Scientist: The target is a pentatricopeptide repeat-containing protein from Mesangiospermae: MPSADHYGIMVYLLGRAGRLDKAHGLIKSMPMRPNVGVWGALLLTCQLHSNVELGEIAAQHCIEMEPDSSGYCSLLANIYASAERWDDAKRLRKMMEETKLTKTPGCSWMEST

The starting minibinder is: DFSKLSKEEKRILIKSIIKAAKVFKKSGKLDPEMLSIYRDTVEEIASGGDFKDLKEEFEEEVEN

A model of the two together, with the target as the first chain:
Amino acid sequence: MPSADHYGIMVYLLGRAGRLDKAHGLIKSMPMRPNVGVWGALLLTCQLHSNVELGEIAAQHCIEMEPDSSGYCSLLANIYASAERWDDAKRLRKMMEETKLTKTPGCSWMEST
Amino acid sequence: DFSKLSKEEKRILIKSIIKAAKVFKKSGKLDPEMLSIYRDTVEEIASGGDFKDLKEEFEEEVEN
Repeated sequence: MPSADHYGIMVYLLGRAGRLDKAHGLIKSMPMRPNVGVWGALLLTCQLHSNVELGEIAAQHCIEMEPDSSGYCSLLANIYASAERWDDAKRLRKMMEETKLTKTPGCSWMEST
Repeated sequence: DFSKLSKEEKRILIKSIIKAAKVFKKSGKLDPEMLSIYRDTVEEIASGGDFKDLKEEFEEEVEN
């Protein structure tokens, strides 16, 4: 049976090839809980292809698993910018800056939805 | 971008890809599109280098 790491490799390769829906479907088909590396693979490839919807989903999972990591919000902001969603990118970067000042982990805008 | 990887790093990466593909194949979960993506990725990493042994391993272990 493939491990979570084997799934992570395939998710990355599918996503890199532009097959983001298939990559997401593969994650949902996993017989065990995806680790942060698997969702991170989807997130990275969503940035590559400017896929906002799947990028938001992947980033939320990554942040929930590693709330003290700032990199996932930065990747999502880059996805917004690459999709010309400038107001969303600006809002997220402002919230990230405010989070550092208040020592509040994660992306607060994701928590309000 | 695979061009920034050393020869040893490329070999490690190709071996990891072959291992993952073999496990998916043995589990009955390696569909033709996944196989094609694994093959194309190995070819891309191996371009411009001497990786004939690893390309042969992929053909023997994954494609056969």

Colleague: All structures and outcomes here are computed predictions about the interface, not measurements.

Scientist: What does Lys15Glu/Lys26Asp do to the binder? Neither lysine, both in helix 1, keeps contact with the target.

Colleague: The pair is predicted to be tolerated, and the baseline stays. Neither new residue makes steady contact, probably explaining why reversing the charges matters little.

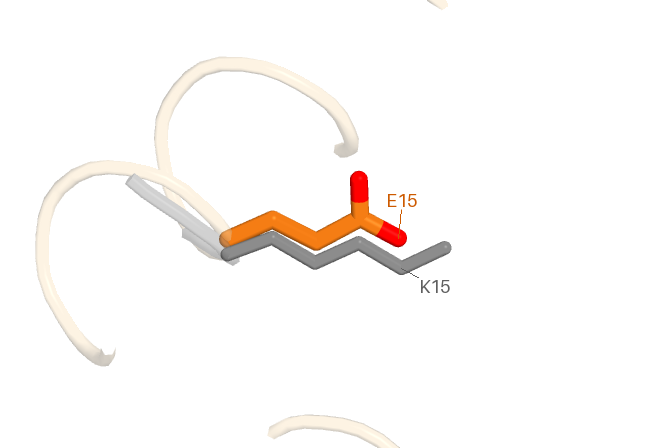
Lys15Glu, old side chain gray and new orange; target residues, otherwise blue, are too distant to appear. Throughout, dashed lines are the polar contacts of just the one model drawn; the discussion ignores those that don't recur across predictions.

Scientist: And Leu13Phe/Lys29Leu? Binder Leu13 in helix 1 has no steady contact, while loop residue Lys29 hydrogen-bonds to target Tyr7.

Colleague: This is a better predicted binder and becomes the baseline. Phe13 grazes target Leu13, and Leu29 rests against target Pro2. Added nonpolar contact may outweigh the lost hydrogen bond.

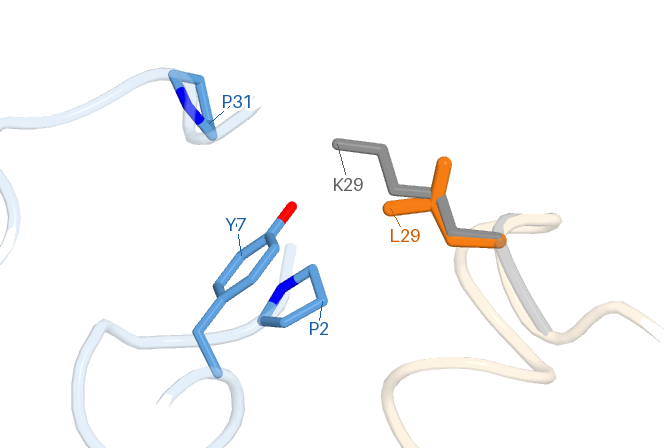
Lys29Leu beside target Pro2, Tyr7 and Pro31.

Scientist: What about Phe2Asn/Phe24Tyr/Glu33Asp? Loop residue Phe2 touches target Arg16. Phe24 in helix 1 contacts target Pro2, His6, Tyr7 and Met10, and Glu33 in helix 2 salt-bridges target Arg19 and Lys22.

Colleague: It is predicted to bind far worse. The binder cannot be placed reliably, so contacts offer no explanation.

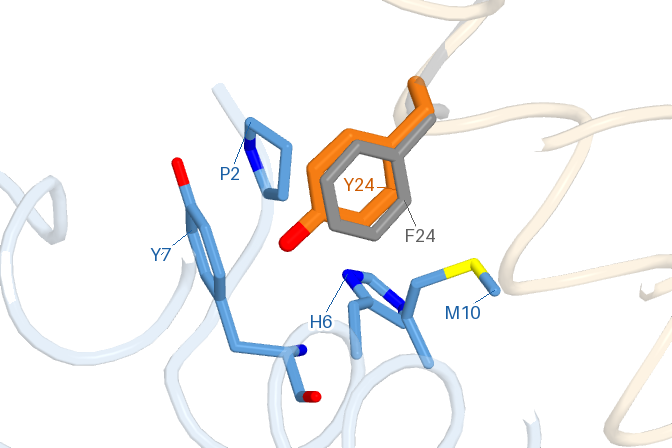
Phe24Tyr overlaid on the earlier pose, with target Pro2, His6, Tyr7 and Met10.

Scientist: And Ser27Leu/Glu33Tyr? Ser27 in helix 1 touches target Pro2, and Glu33 holds those salt bridges.

Colleague: That is predicted to be very damaging. Leu27 touches target Met1 and Pro2, and Tyr33 hydrogen-bonds to target Arg19. Both bridges vanish, along with binder Asp31's bridge to target Lys22, suggesting this basic patch needs acidic partners.

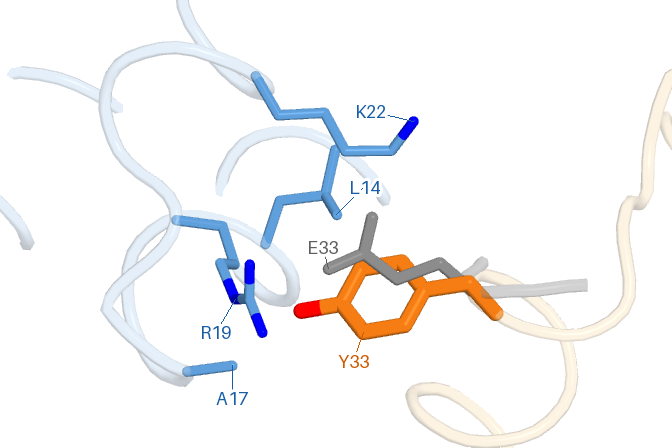
Glu33Tyr with target Leu14, Ala17, Arg19 and Lys22.

Scientist: Phe24Leu/Glu33Ile replaces the ring against target Tyr7 and the acid beside target Arg19. What follows?

Colleague: A much poorer predicted binder, with no dependable placement. Losing aromatic packing and charge pairing together may be responsible.

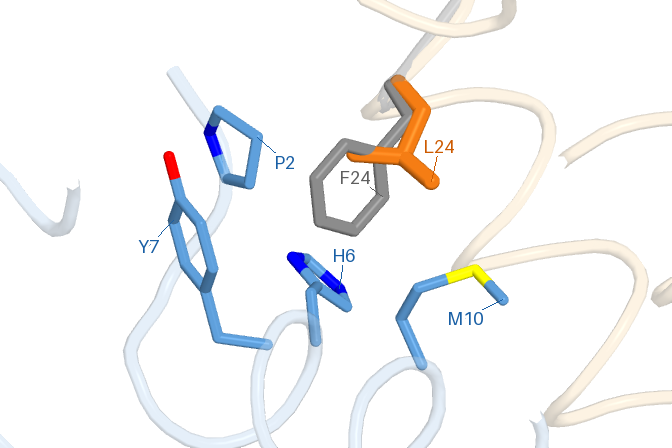
Phe24Leu overlaid on the earlier pose, with target Pro2, His6, Tyr7 and Met10.

Scientist: And Ile17Val/Phe24Val/Glu33Asp? It shortens those same two residues, plus Ile17 in helix 1, which touches target Leu13.

Colleague: It is predicted to diminish binding sharply. Asp33 keeps both salt bridges, but Val17 loses contact and Val24 reaches only target Met10. Lost hydrophobic packing seems the likelier cause.

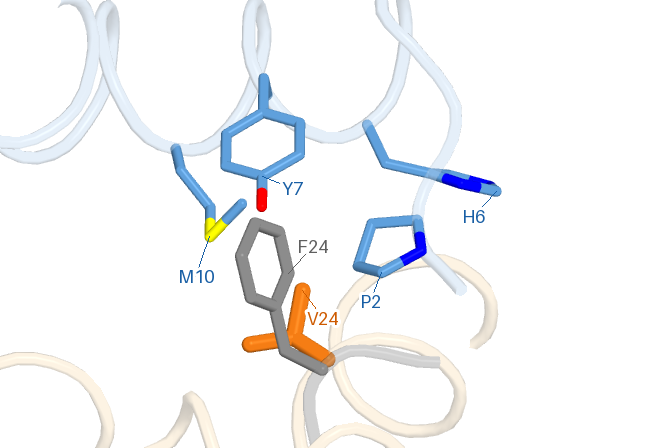
Phe24Val with target Pro2, His6, Tyr7 and Met10.

Scientist: What of Asp31His/Glu33Val/Ile37Ala? Loop residue Asp31, like Glu33, pairs with target Lys22. Ile37 in helix 2 contacts target Met10, Leu13, Leu14 and Ala17.

Colleague: This design is predicted to bind much worse, and its position is uncertain. Removing two acids and a large hydrophobic side chain plausibly leaves too little to hold it.

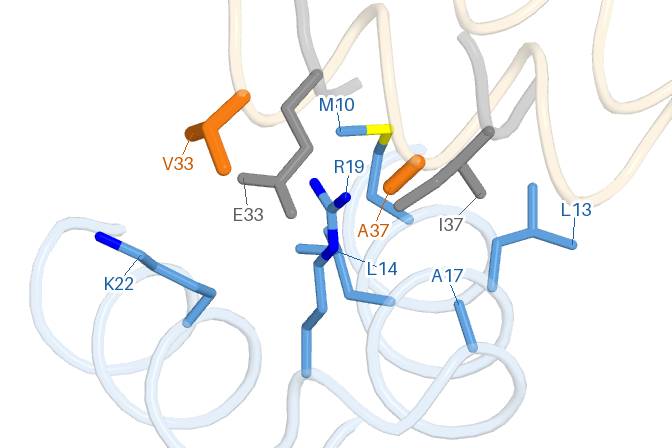
Ile37Ala/Glu33Val with target Met10, Leu13, Leu14, Ala17, Arg19 and Lys22.

Scientist: And Ile17Leu/Lys19Tyr/Val23Lys in helix 1? Ile17 meets target Leu13, Lys19 grazes target His6, and Val23 touches target Pro2 and His6.

Colleague: Predicted binding hardly moves, so the baseline stays. Leu17 only brushes target Ile9 and Leu13, Tyr19 lies against target His6, and Lys23 keeps valine's partners. The added packing may offset contacts lost elsewhere.

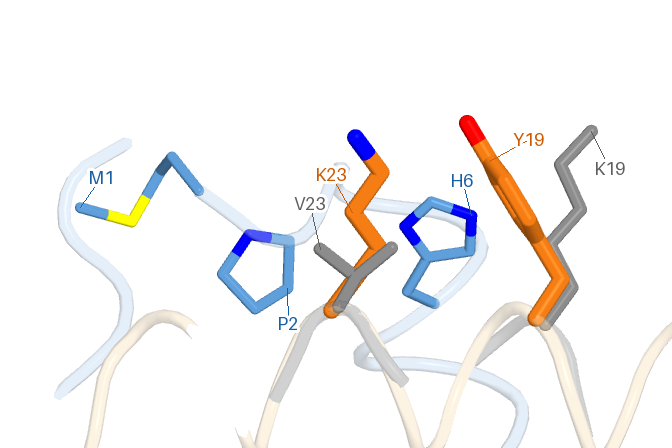
Val23Lys/Lys19Tyr with target Met1, Pro2 and His6.

Scientist: How about Ser16Lys/Val23Ala? Ser16 in helix 1 brushes target Ile9, and Val23 sits against target Pro2 and His6.

Colleague: The pair is predicted to boost binding and is carried forward. Both positions keep their partners, while binder Ile37 loses target Met10, so the contacts don't explain the gain.

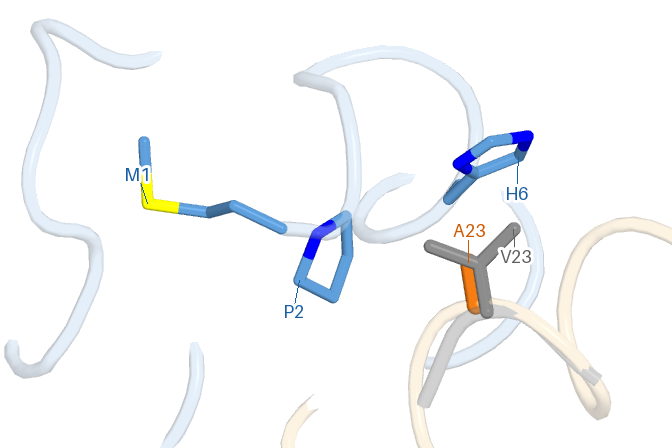
Val23Ala with target Met1, Pro2 and His6.

Scientist: And Ser27Ala/Met34Glu? Ser27 touches target Pro2 and now hydrogen-bonds to the target's Met1 backbone. Met34 in helix 2 touches target Met10.

Colleague: It is predicted to be tolerated, without replacing the baseline. Glu34 meets target Leu14 and salt-bridges target Lys22, while Ala27 loses the hydrogen bond and binder Glu33 and Ile37 lose some packing. These changes may cancel.

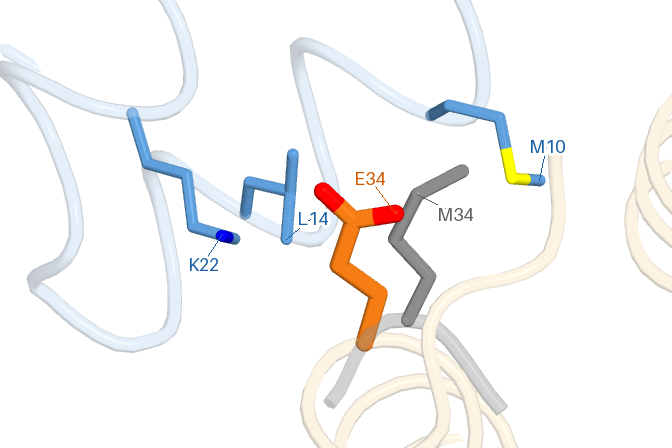
Met34Glu with target Met10, Leu14 and Lys22.

Scientist: What about Lys19Asn/Leu29Arg/Met34Lys? Lys19 grazes target His6, while Leu29 and Met34 touch target Pro2 and Met10, respectively.

Colleague: The result is a far poorer predicted binder. Asn19 and Lys34 keep those contacts, but Arg29 shifts to target Met1, and binder Ser27 loses its hydrogen bond. Positive charge near target Arg19 and Lys22 may also be unfavorable.

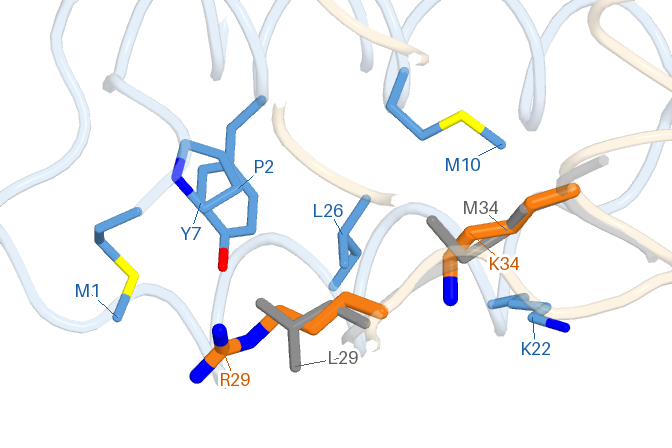
Met34Lys/Leu29Arg with target Met1, Pro2, Met10 and Lys22 among their neighbors.

Scientist: And Asp1Ser/Met34Glu/Asp53Glu? Met34 touches target Met10; terminal Asp1 and helix 3's Asp53 have no steady contacts.

Colleague: This is predicted to be advantageous and becomes the baseline. Glu34 touches target Leu14 and bridges both Arg19 and Lys22, taking over Arg19 from binder Glu33. Ser1 grazes target Arg16, Glu53 stays clear, and helix 1 gains packing. The double bridge may help, though Met34Glu brings no net gain alongside Ser27Ala.

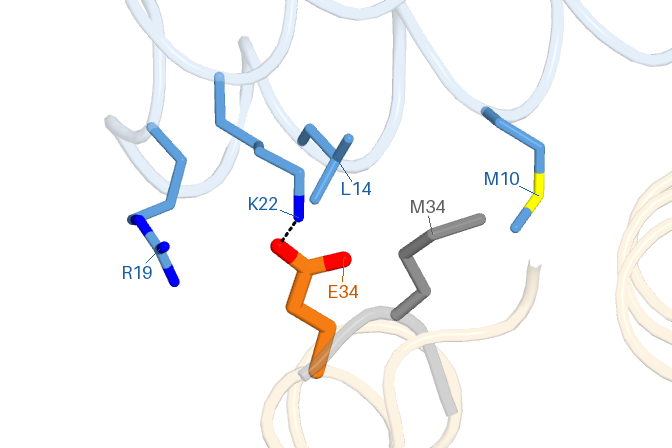
Met34Glu with target Met10, Leu14, Arg19 and Lys22.

Scientist: What does Phe24Val/Ile37His do? Phe24 now also reaches target Leu26, and Ile37 touches only target Ala17.

Colleague: It is predicted to diminish binding greatly. His37 keeps that contact, but Val24 loses target His6, Tyr7 and Leu26, and binder Glu34 loses both bridges. Valine is probably too small for the site.

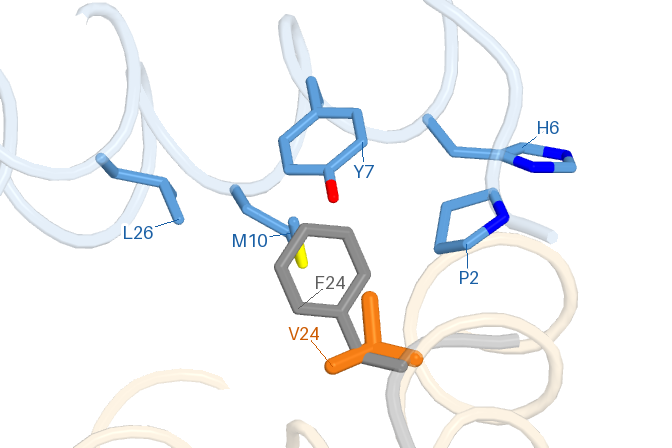
Phe24Val with target Pro2, His6, Tyr7, Met10 and Leu26.

Scientist: And Ala20Gly/Tyr38Trp? Ala20 in helix 1 contacts target His6, Ile9 and Met10; Tyr38 in helix 2 contacts target Met10, Leu13 and Leu14.

Colleague: It is predicted to bind worse. Gly20 merely brushes target His6, and Trp38 trades target Leu14 for Ile9. Glycine may loosen the helix, or the larger ring may disturb neighboring packing.

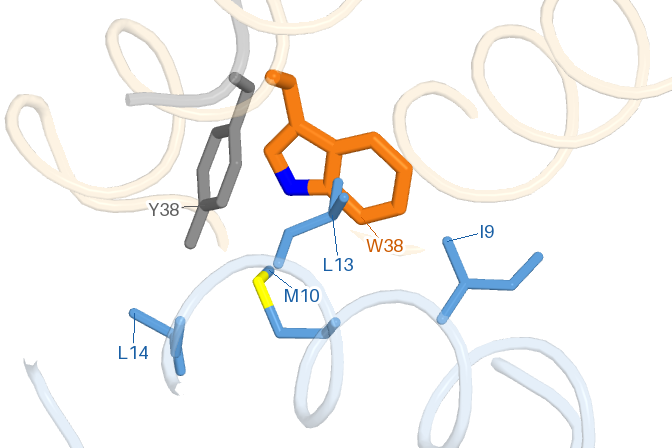
Tyr38Trp with target Ile9, Met10, Leu13 and Leu14.

Scientist: How about Phe24Tyr/Ile37Gln, at the ring contacting target His6 and its neighbors, and the side chain on target Ala17?

Colleague: Together they are predicted to be severely damaging. Tyr24 loses only target His6, and Gln37 still touches target Ala17, so contacts explain little. Burying polar groups against nonpolar surface may be costly.

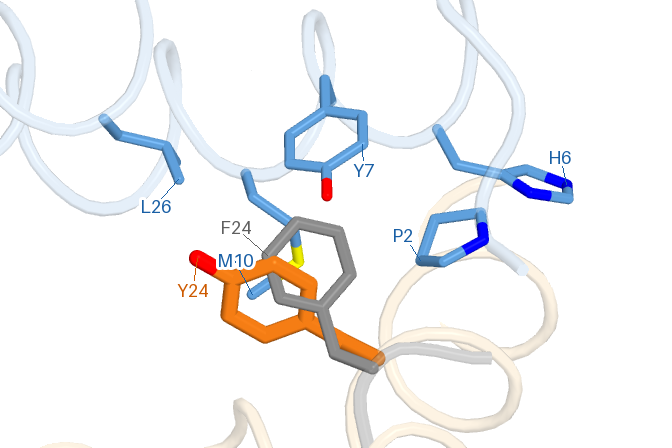
Phe24Tyr with target Pro2, His6, Tyr7, Met10 and Leu26.

Scientist: And Tyr38Phe/Glu44Asp in helix 2? Tyr38 covers target Met10, Leu13 and Leu14, and Glu44 salt-bridges target Arg16.

Colleague: The pair is predicted to be tolerated, and the baseline stands. Phe38 retains target Met10 and Leu13, and Asp44 keeps the bridge, suggesting that ring and charge matter more than hydroxyl or length.

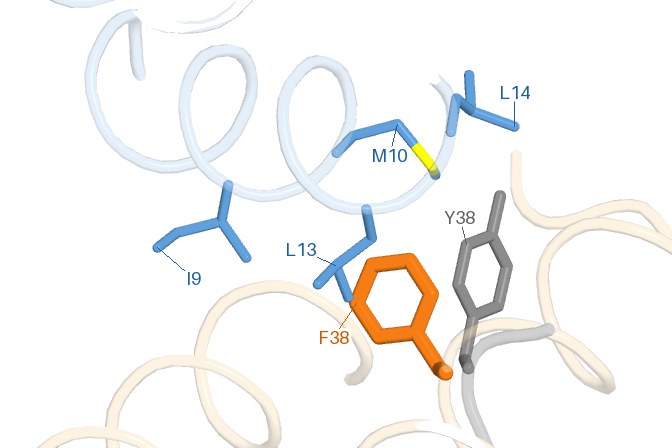
Tyr38Phe with target Ile9, Met10, Leu13 and Leu14.

Scientist: What of Phe2Gln/Leu29Val? These loop residues touch target Arg16 and Pro2, respectively.

Colleague: That design is predicted to bind far worse. Neither replacement holds a steady contact, and binder Glu34 loses its bridge to target Arg19. The loops may secure the interface's edges.

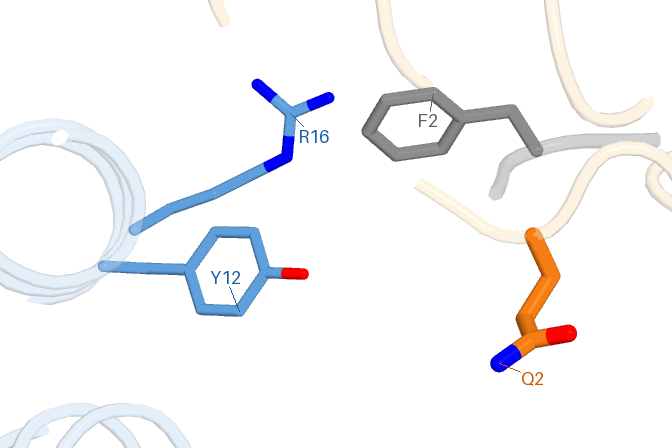
Phe2Gln with target Tyr12 and Arg16.

Scientist: Which design is best overall?

Colleague: The one carrying Asp1Ser/Leu13Phe/Ser16Lys/Val23Ala/Lys29Leu/Met34Glu/Asp53Glu. It has a confidently modelled interface and is predicted to bind far better than the start: SFSKLSKEEKRIFIKKIIKAAKAFKKSGLLDPEELSIYRDTVEEIASGGDFKELKEEFEEEVEN

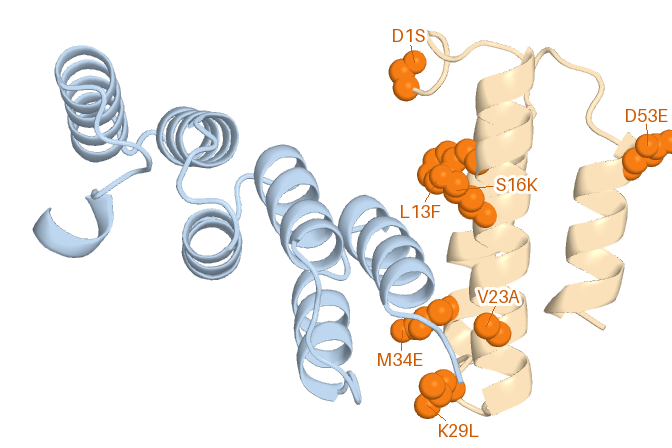
The final complex, target pale blue and binder pale orange, with changed side chains as orange spheres.

Scientist: So what does this target want from a binder?

Colleague: The predictions favor a hydrophobic center: binder Phe24 against target Pro2, His6, Tyr7, Met10 and Leu26, supported by binder Ile17, Ala20, Ile37 and tyrosine or phenylalanine at 38. At the edges, they favor binder Phe2 and Leu29. They also favor acids at binder positions 31 and 34 for the target's Arg19 and Lys22 patch, and at 44 for target Arg16.

Because the edits come in groups, individual roles remain inferences. Still, the predictions argue against shrinking binder residues 24 and 37 or making them polar, combining glycine at 20 with tryptophan at 38, and removing acids or adding positive charge opposite the target's basic patch.